Binding this target poses a problem of mixed chemistry. The site combines a helix and neighboring strands: isoleucines, alanines and a phenylalanine offer nonpolar surface, while a glutamate, an arginine, a lysine and several polar side chains lie among them. A binder has to cover the greasy part without stranding charges against it, and still satisfy the polar groups. The target is the N-terminal domain of a type I restriction enzyme HsdR protein from a Saprospiraceae bacterium, and the binder is a 75-residue minibinder. Structures and binding changes alike are a prediction model's estimates; nothing here has been measured in the laboratory.

Target sequence: MNLEKYFTFLKRNEGKIFDPIRKKWFIETKEEIVRQLMLHYLIYELKYGSGRIAVEKRIKLGNTIKRFDIVIYDLHIQPMILIECKSYTLDIKESAIYQIARYNITLKAPYLCITNGLIQNCAYINFTDMKIEKIDSLPYCISG

Starting binder sequence: EEDAFDKKFDKFMKEFKEWAEKNGGTKEDFLKRLKEFLYRVLLKKGDEDEDDEVGNMTKEEVEFLEKILAQLLLQ

This is the structural model for those sequences.
Amino acid sequence: MNLEKYFTFLKRNEGKIFDPIRKKWFIETKEEIVRQLMLHYLIYELKYGSGRIAVEKRIKLGNTIKRFDIVIYDLHIQPMILIECKSYTLDIKESAIYQIARYNITLKAPYLCITNGLIQNCAYINFTDMKIEKIDSLPYCISG
Amino acid sequence: EEDAFDKKFDKFMKEFKEWAEKNGGTKEDFLKRLKEFLYRVLLKKGDEDEDDEVGNMTKEEVEFLEKILAQLLLQ
């Protein structure tokens, strides 16, 4: 997955960056840049409609509320892809892999991805046979 | 964002990596220890556990989590 080519598509002004899903300007942190690169990849390369994408979504998980960076929903409004974005200056810690995996016990999204914009750690989960495999890319939107 | 489990997991991973480097630990060693760690910390087993708010998962949920972590951490 090549996110660098989307850098020129980012709308940036005076230390802020525009989010096309939330329709707002946010402070341009390093993590926000990674999130916006990922959003542009999802929209323009993988062809997901904006109505299927939630950004910084708060989801109730038992007695806790957790915030996820990006969630892609399928046509039945179920989580399909769960994505965590980290600053491009940070290594991806094992605890971050645990966190996304832990919360997916409840959400049951078949695709998981953690990225710092430079590297990605993604998995596909086949719930029919409970097989899990590491993957190099996320799926294109087929029925959209 | 970071909770008590995150600290315990990071410590577990560090300790296993150090042990494996010194002792020639295998993928089988890691999976066995990971399962034991997850069961101890996440599966509730009565009232002996001081960190109650972490031990809240069913056996099936812990097994599912183990599979995801094994795949993502071992490659």

The starting binder is the first working design. The model does not place it on the target with confidence, so its contacts cannot be read residue by residue.

The first step makes the mutation L65A, in the binder's third helix. Predicted affinity is lower, and the working design stays as it is. Neither version has a trustworthy pose, so no contact explains the result directly. Alanine is nonpolar like leucine but much smaller, and the loss suggests that it is a poor substitute for leucine's bulk here.

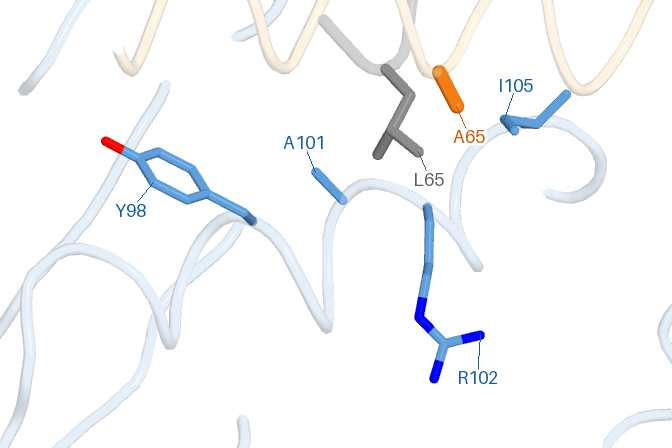
Close-up of L65A, with the old side chain in gray, the new one in orange and the target's Tyr98, Ala101, Arg102 and Ile105 in blue. Throughout, dashed lines are the polar contacts of just the one model drawn; the text goes by what most predictions agree on, which may be fewer bonds.

The next step combines F5V + D10S + L69K. Together they are predicted to be harmful, and none is kept. The first two positions lie in helix 1 and the third in helix 3. The set trims an aromatic ring, removes an acid and places a positive charge where a leucine was. With no reliable pose before or after, the damage cannot be assigned to any one of them.

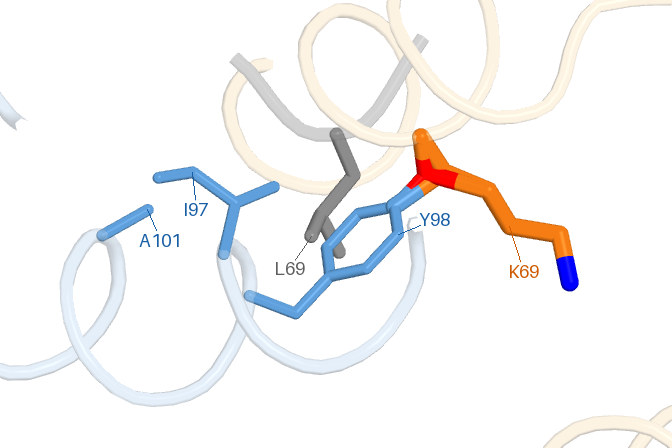
Close-up of L69K, with the target's Ile97, Tyr98 and Ala101.

D3N changes an acid in the loop that precedes helix 1. Computed binding is about level, and the working design keeps Asp3. Asparagine is nearly the same size as aspartate but carries no charge, so the negative charge appears to matter little in this background. Without a confident pose, its partner on the target remains unknown.

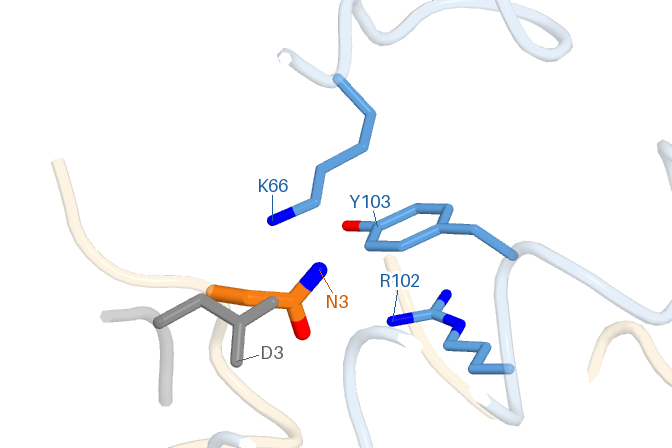
Close-up of D3N, with the target's Lys66, Arg102 and Tyr103.

L69E returns to helix 3, this time as a single mutation. It is computed to be unfavorable, and Leu69 stays. The contacts are again unresolved, but the change itself is clear: a nonpolar side chain gives way to a negatively charged one. The likely inference is that this position prefers to be greasy.

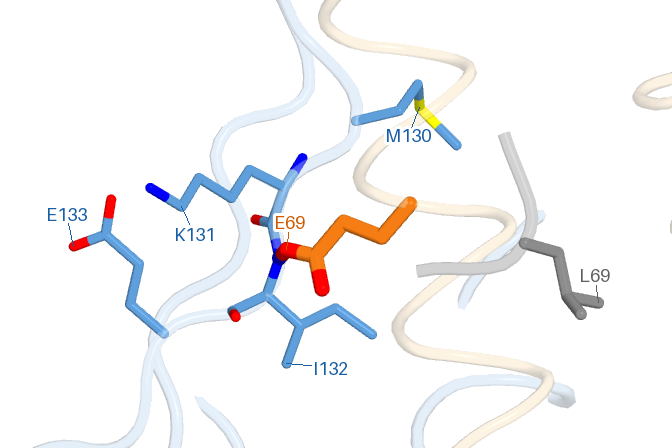
Close-up of L69E, with the old binder laid onto the new pose and the target's Met130, Lys131, Ile132 and Glu133 shown.

D10L + K17Y + L65D alters two helix 1 positions and one in helix 3. Computed binding goes down, and the working design is unchanged. Two charged residues become largely nonpolar ones, while a leucine becomes an acid. A charge at position 65 may well be unwelcome, but the other two mutations could contribute, and no dependable contacts separate them.

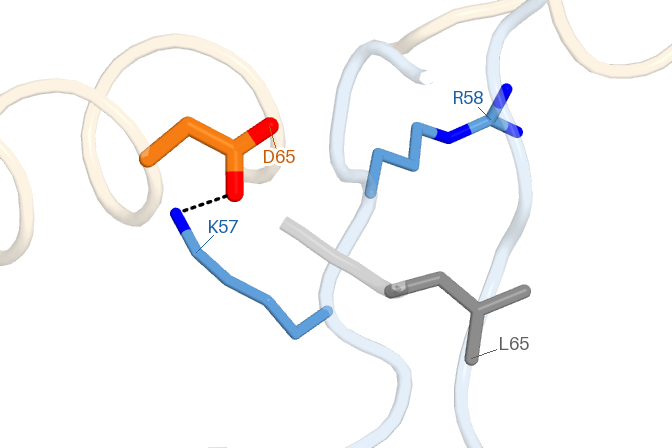
Close-up of L65D, with the old binder laid onto the new pose and the target's Lys57 and Arg58 shown.

L65W puts a large aromatic side chain at the same helix 3 position. Predicted affinity is lower here too, so Leu65 remains. Tryptophan is nonpolar, which means that greasiness alone is not enough. Since smaller alanine also does worse, leucine's intermediate size seems to suit the position, although no confident pose shows what surrounds it.

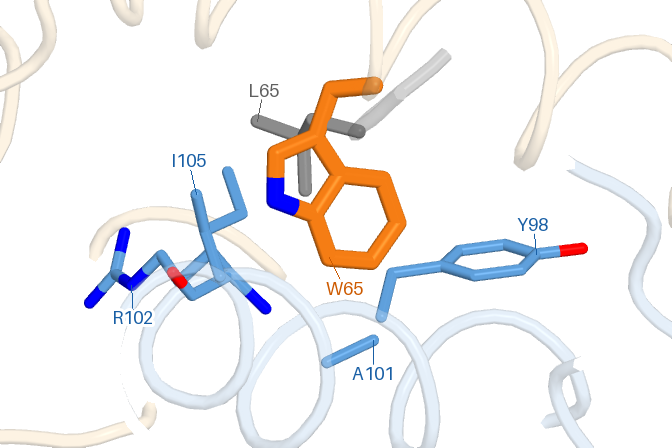
Close-up of L65W, with the target's Tyr98, Ala101, Arg102 and Ile105.

F9K + M57I + Q75E touches helix 1, the loop before helix 3 and the chain's last residue. The combination is predicted to be harmful and is set aside. It exchanges an aromatic ring for a positive charge, reshapes a nonpolar side chain and adds an acid at the end. The model offers no reliable contacts, so which change does the harm stays open.

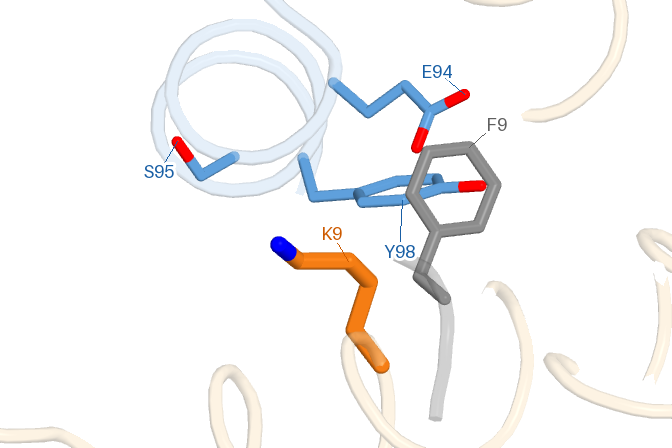
Close-up of F9K, with the target's Glu94, Ser95 and Tyr98.

D6T replaces an acid near the start of helix 1 with a small, uncharged residue. It is computed to be strongly favorable, a large gain, and becomes part of the working design. Asp6 had no confident placement; Thr6 now has one, lightly touching the target's Ser95, Tyr98, Gln99 and Arg102. Losing the negative charge may help the helix settle here, but such light contacts do not account for the size of the gain.

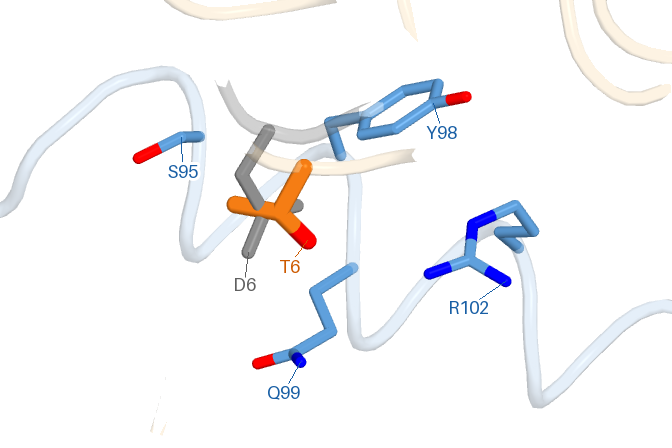
Close-up of D6T, with the target's Ser95, Tyr98, Gln99 and Arg102.

F5Q + F64M + L72M builds on that design, with one mutation in helix 1 and two in helix 3. Computed binding goes up, and all three are carried forward. Phe5 rests against the target's Arg102, and Gln5 still does. Phe64 lies against Ile125, Phe127, Met130 and Ile132; Met64 keeps Phe127 and Met130, gives up the two isoleucines and gains Ile105. Leu72 touches Ile97 and Ala123, while Met72 also reaches Leu112 and Asn121, and the backbone hydrogen bond to Asn121 survives. Thr6 now sits more firmly against Ser95. Methionine's flexible, nonpolar chain plausibly suits this surface, but the gain belongs to the set, not to any one member.

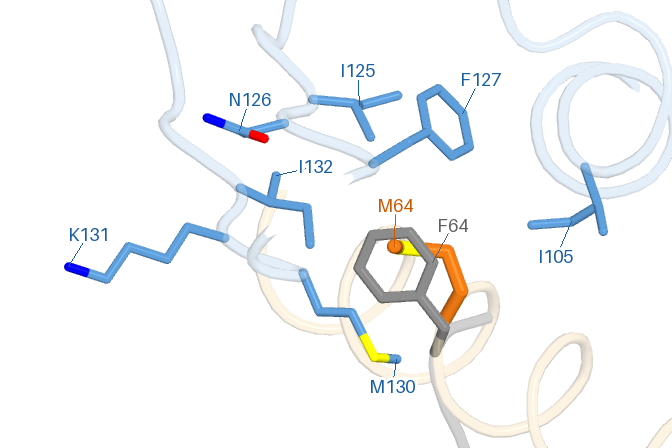
Close-up of F64M, with the target's Ile105, Ile125, Asn126, Phe127, Met130, Lys131 and Ile132.

V41Y enlarges a helix 2 residue. It is predicted to be harmless but no improvement, so Val41 stays. Valine only grazes the target's Tyr98, and the tyrosine makes no lasting contact at all; nearby, the binder's Leu38 also loses its hold on Tyr98. A larger aromatic ring evidently finds no useful partner here, and the little that valine contributed is not missed.

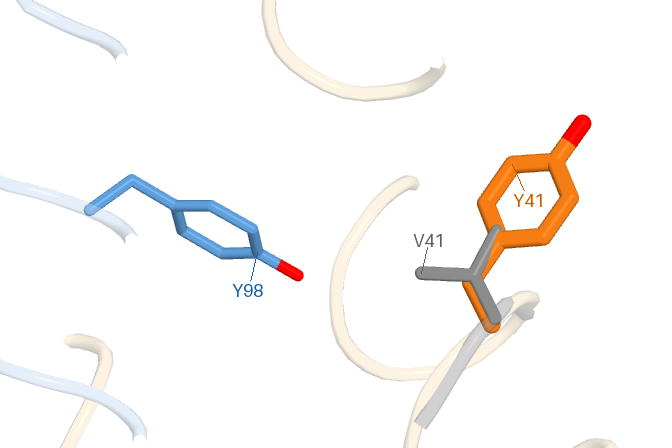
Close-up of V41Y, with the target's Tyr98.

E53P swaps an acid for a rigid, uncharged residue in the loop between helices 2 and 3. Predicted affinity barely moves, and the mutation is not adopted. Glu53 has no steady partner on the target; Pro53 brushes the target's Thr64, and the binder's Glu63 comes to rest against Met130. These additions are small, which fits a loop position at the edge of the interface.

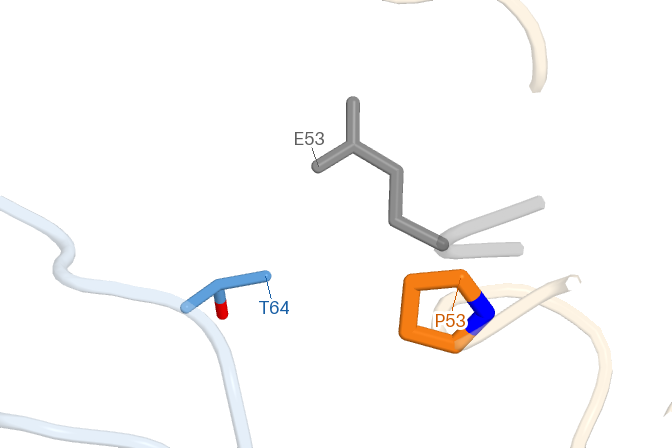
Close-up of E53P, with the target's Thr64.

D10E + D49K + E53P joins that proline to one change in helix 1 and another in the loop. Computed binding is essentially unchanged, and none of the three is retained. Asp10 hydrogen-bonds to the target's Ser95; Glu10 keeps that bond and also lies against the same residue, as expected of a longer acid. Position 49 touches nothing steadily, as lysine or as aspartate. Pro53 now meets the target's Leu61 and Gly62, and the binder's Val54 gains Tyr103. Why the added contacts bring no predicted benefit is not evident.

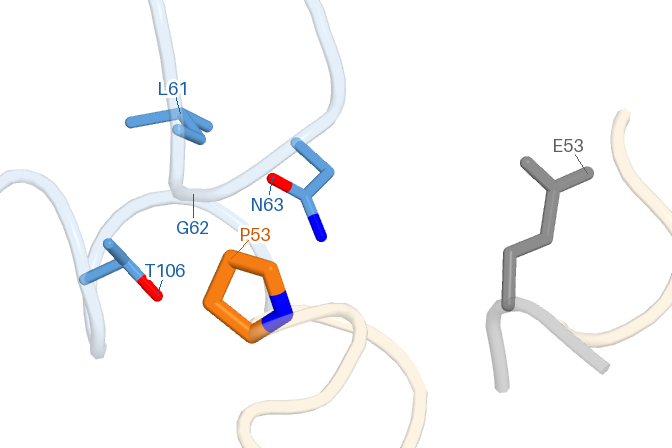
Close-up of E53P in the triple mutant, with the old binder laid onto the new pose and the target's Leu61, Gly62, Asn63 and Thr106 shown.

K11Q removes a positive charge from helix 1. The mutation is predicted to be neutral, and Lys11 is kept. Neither side chain has a steady contact with the target, so there is little for the exchange to disturb.

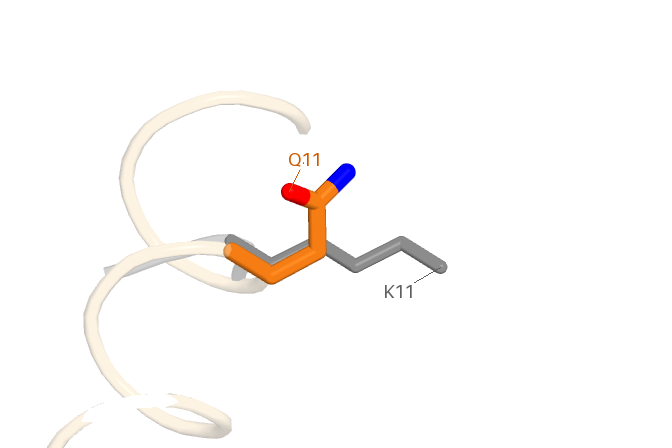
Close-up of K11Q, with no target residue near enough to be drawn.

I68V takes one carbon from a helix 3 side chain. Predicted affinity holds steady, and Ile68 remains in the working design. Both residues lie against the target's Ile125 and Ile132, while the binder's Glu63 picks up a contact with Met130. The two side chains are alike in shape and greasiness, which probably explains the tolerance.

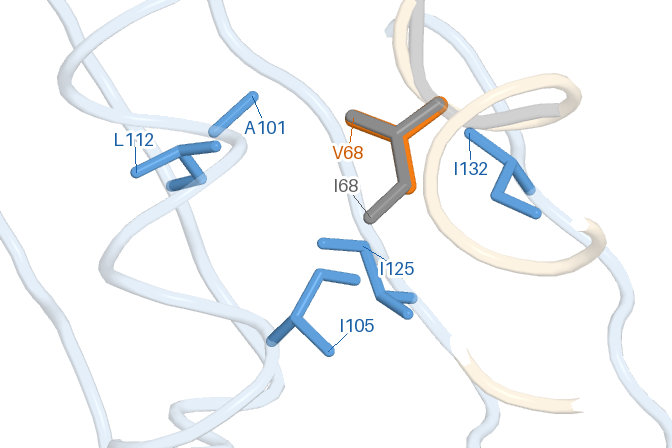
Close-up of I68V, with the target's Ala101, Ile105, Leu112, Ile125 and Ile132.

M57W places a bulky aromatic residue in the loop before helix 3. There is no clear change in computed binding, and the working design retains Met57. Both side chains rest on the target's Arg102 and Ile105. Around them, Gln5 gains a hydrogen bond to Tyr98, but Thr6 loses Ser95 and Leu42 loses both Tyr98 and Arg102. The gains and losses may roughly cancel.

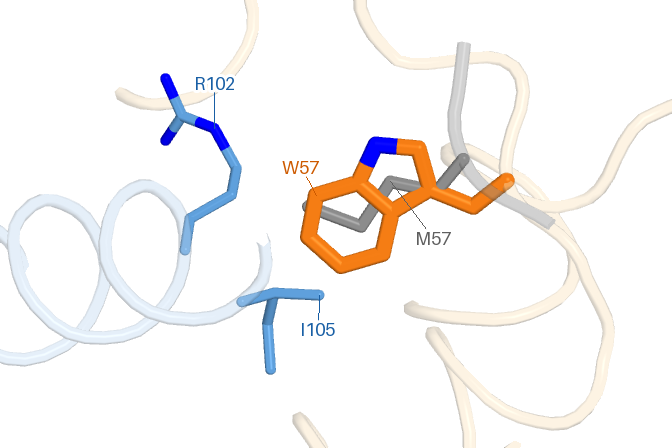
Close-up of M57W, with the target's Arg102 and Ile105.

F37L + E63S + L69K changes one helix 2 residue and two in helix 3. Predicted affinity is much lower, and the set is rejected. In the working design Phe37 lies against the target's Tyr98, Glu63 lightly touches Met130, and Leu69 covers Ile97 and Tyr98. After the changes the model no longer places the binder confidently. A lysine on the nonpolar patch under position 69 is a plausible contributor, but the loss of the aromatic ring at 37 could matter as well.

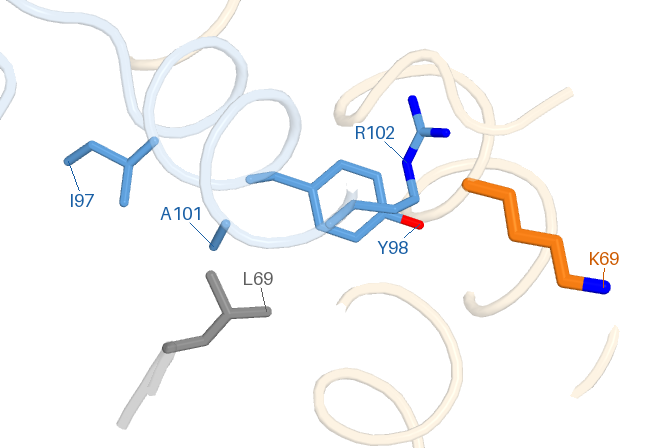
Close-up of L69K, with the variant laid onto the earlier design's pose and the target's Ile97, Tyr98, Ala101 and Arg102 shown.

K17R exchanges one positive side chain for another in helix 1. It is predicted to be harmless, with no gain to justify adoption. Lys17 forms a salt bridge with the target's Glu94, and Arg17 forms one too; the binder's Glu63 also gains Met130. Keeping the positive charge opposite the acid is the likely reason that little changes.

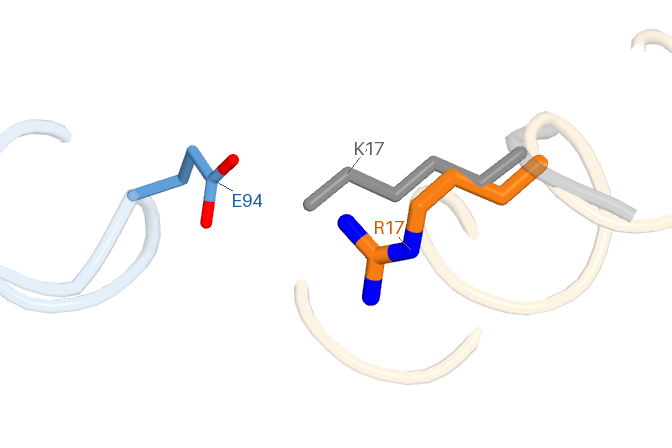
Close-up of K17R, with the target's Glu94.

K67M trades a charged helix 3 residue for a nonpolar one. Computed binding stays about where it was, and Lys67 is kept. Lysine lies against the target's Ile132; methionine holds that contact and adds Met130, while the binder's Gln71 gains Glu133 and Lys134. Elsewhere, Thr6 and Asp10 lose their contacts with Ser95, and Leu38 loses Tyr98. Better local cover may be offset by these losses.

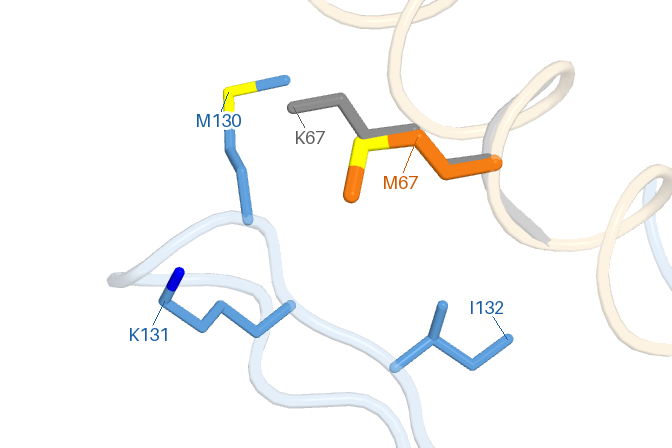
Close-up of K67M, with the target's Met130, Lys131 and Ile132.

The best design overall is therefore the starting binder with D6T + F5Q + F64M + L72M. Its predicted affinity is far higher than the start's, and its modelled pose is confident.

Final binder sequence: EEDAQTKKFDKFMKEFKEWAEKNGGTKEDFLKRLKEFLYRVLLKKGDEDEDDEVGNMTKEEVEMLEKILAQMLLQ

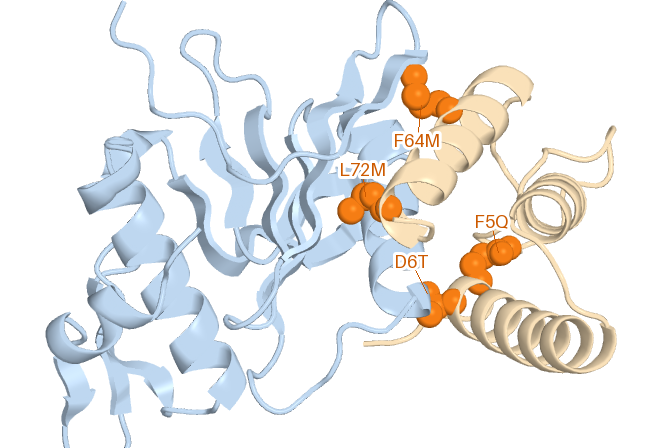
The whole final complex, with the target in pale blue, the binder in pale orange and the side chains that differ from the start as orange spheres.

Taken together, the predictions favor a binder that lays a nonpolar helix 3 across the target's isoleucines and uses helix 1 for the polar rim. In helix 3, positions 64, 65, 68, 69, 72 and 73 carry most of the greasy contact. Position 65 is best left as leucine, since alanine and tryptophan each do worse alone. Position 69 also wants a nonpolar side chain: glutamate alone is unfavorable, and lysine appears only in combinations that fail. Position 68 accepts isoleucine or valine, and methionine serves at 64 and 72, though its benefit there is known only as part of a set.

Helix 2 supports this core by placing Phe37, Leu38 and Leu42 against the target's Tyr98; enlarging position 41 adds nothing. In helix 1, a small uncharged threonine at position 6 is strongly favored over aspartate. A positive charge at 17 pairs with the target's Glu94, and lysine and arginine serve equally well. An acid at 10 can hydrogen-bond to Ser95, whereas serine and leucine there occur only in losing combinations. Phe9 covers Glu94, Ser95 and Tyr98, and its replacement by lysine is likewise untested alone. Asp3 forms a salt bridge with Arg102 in the final model, yet asparagine was neutral in the starting background, so its importance is uncertain.

What the predictions advise against most clearly is a negative charge at 69 and any change of size at 65. Effort spent at positions 11 or 53, on the margin of the interface, is expected to return little.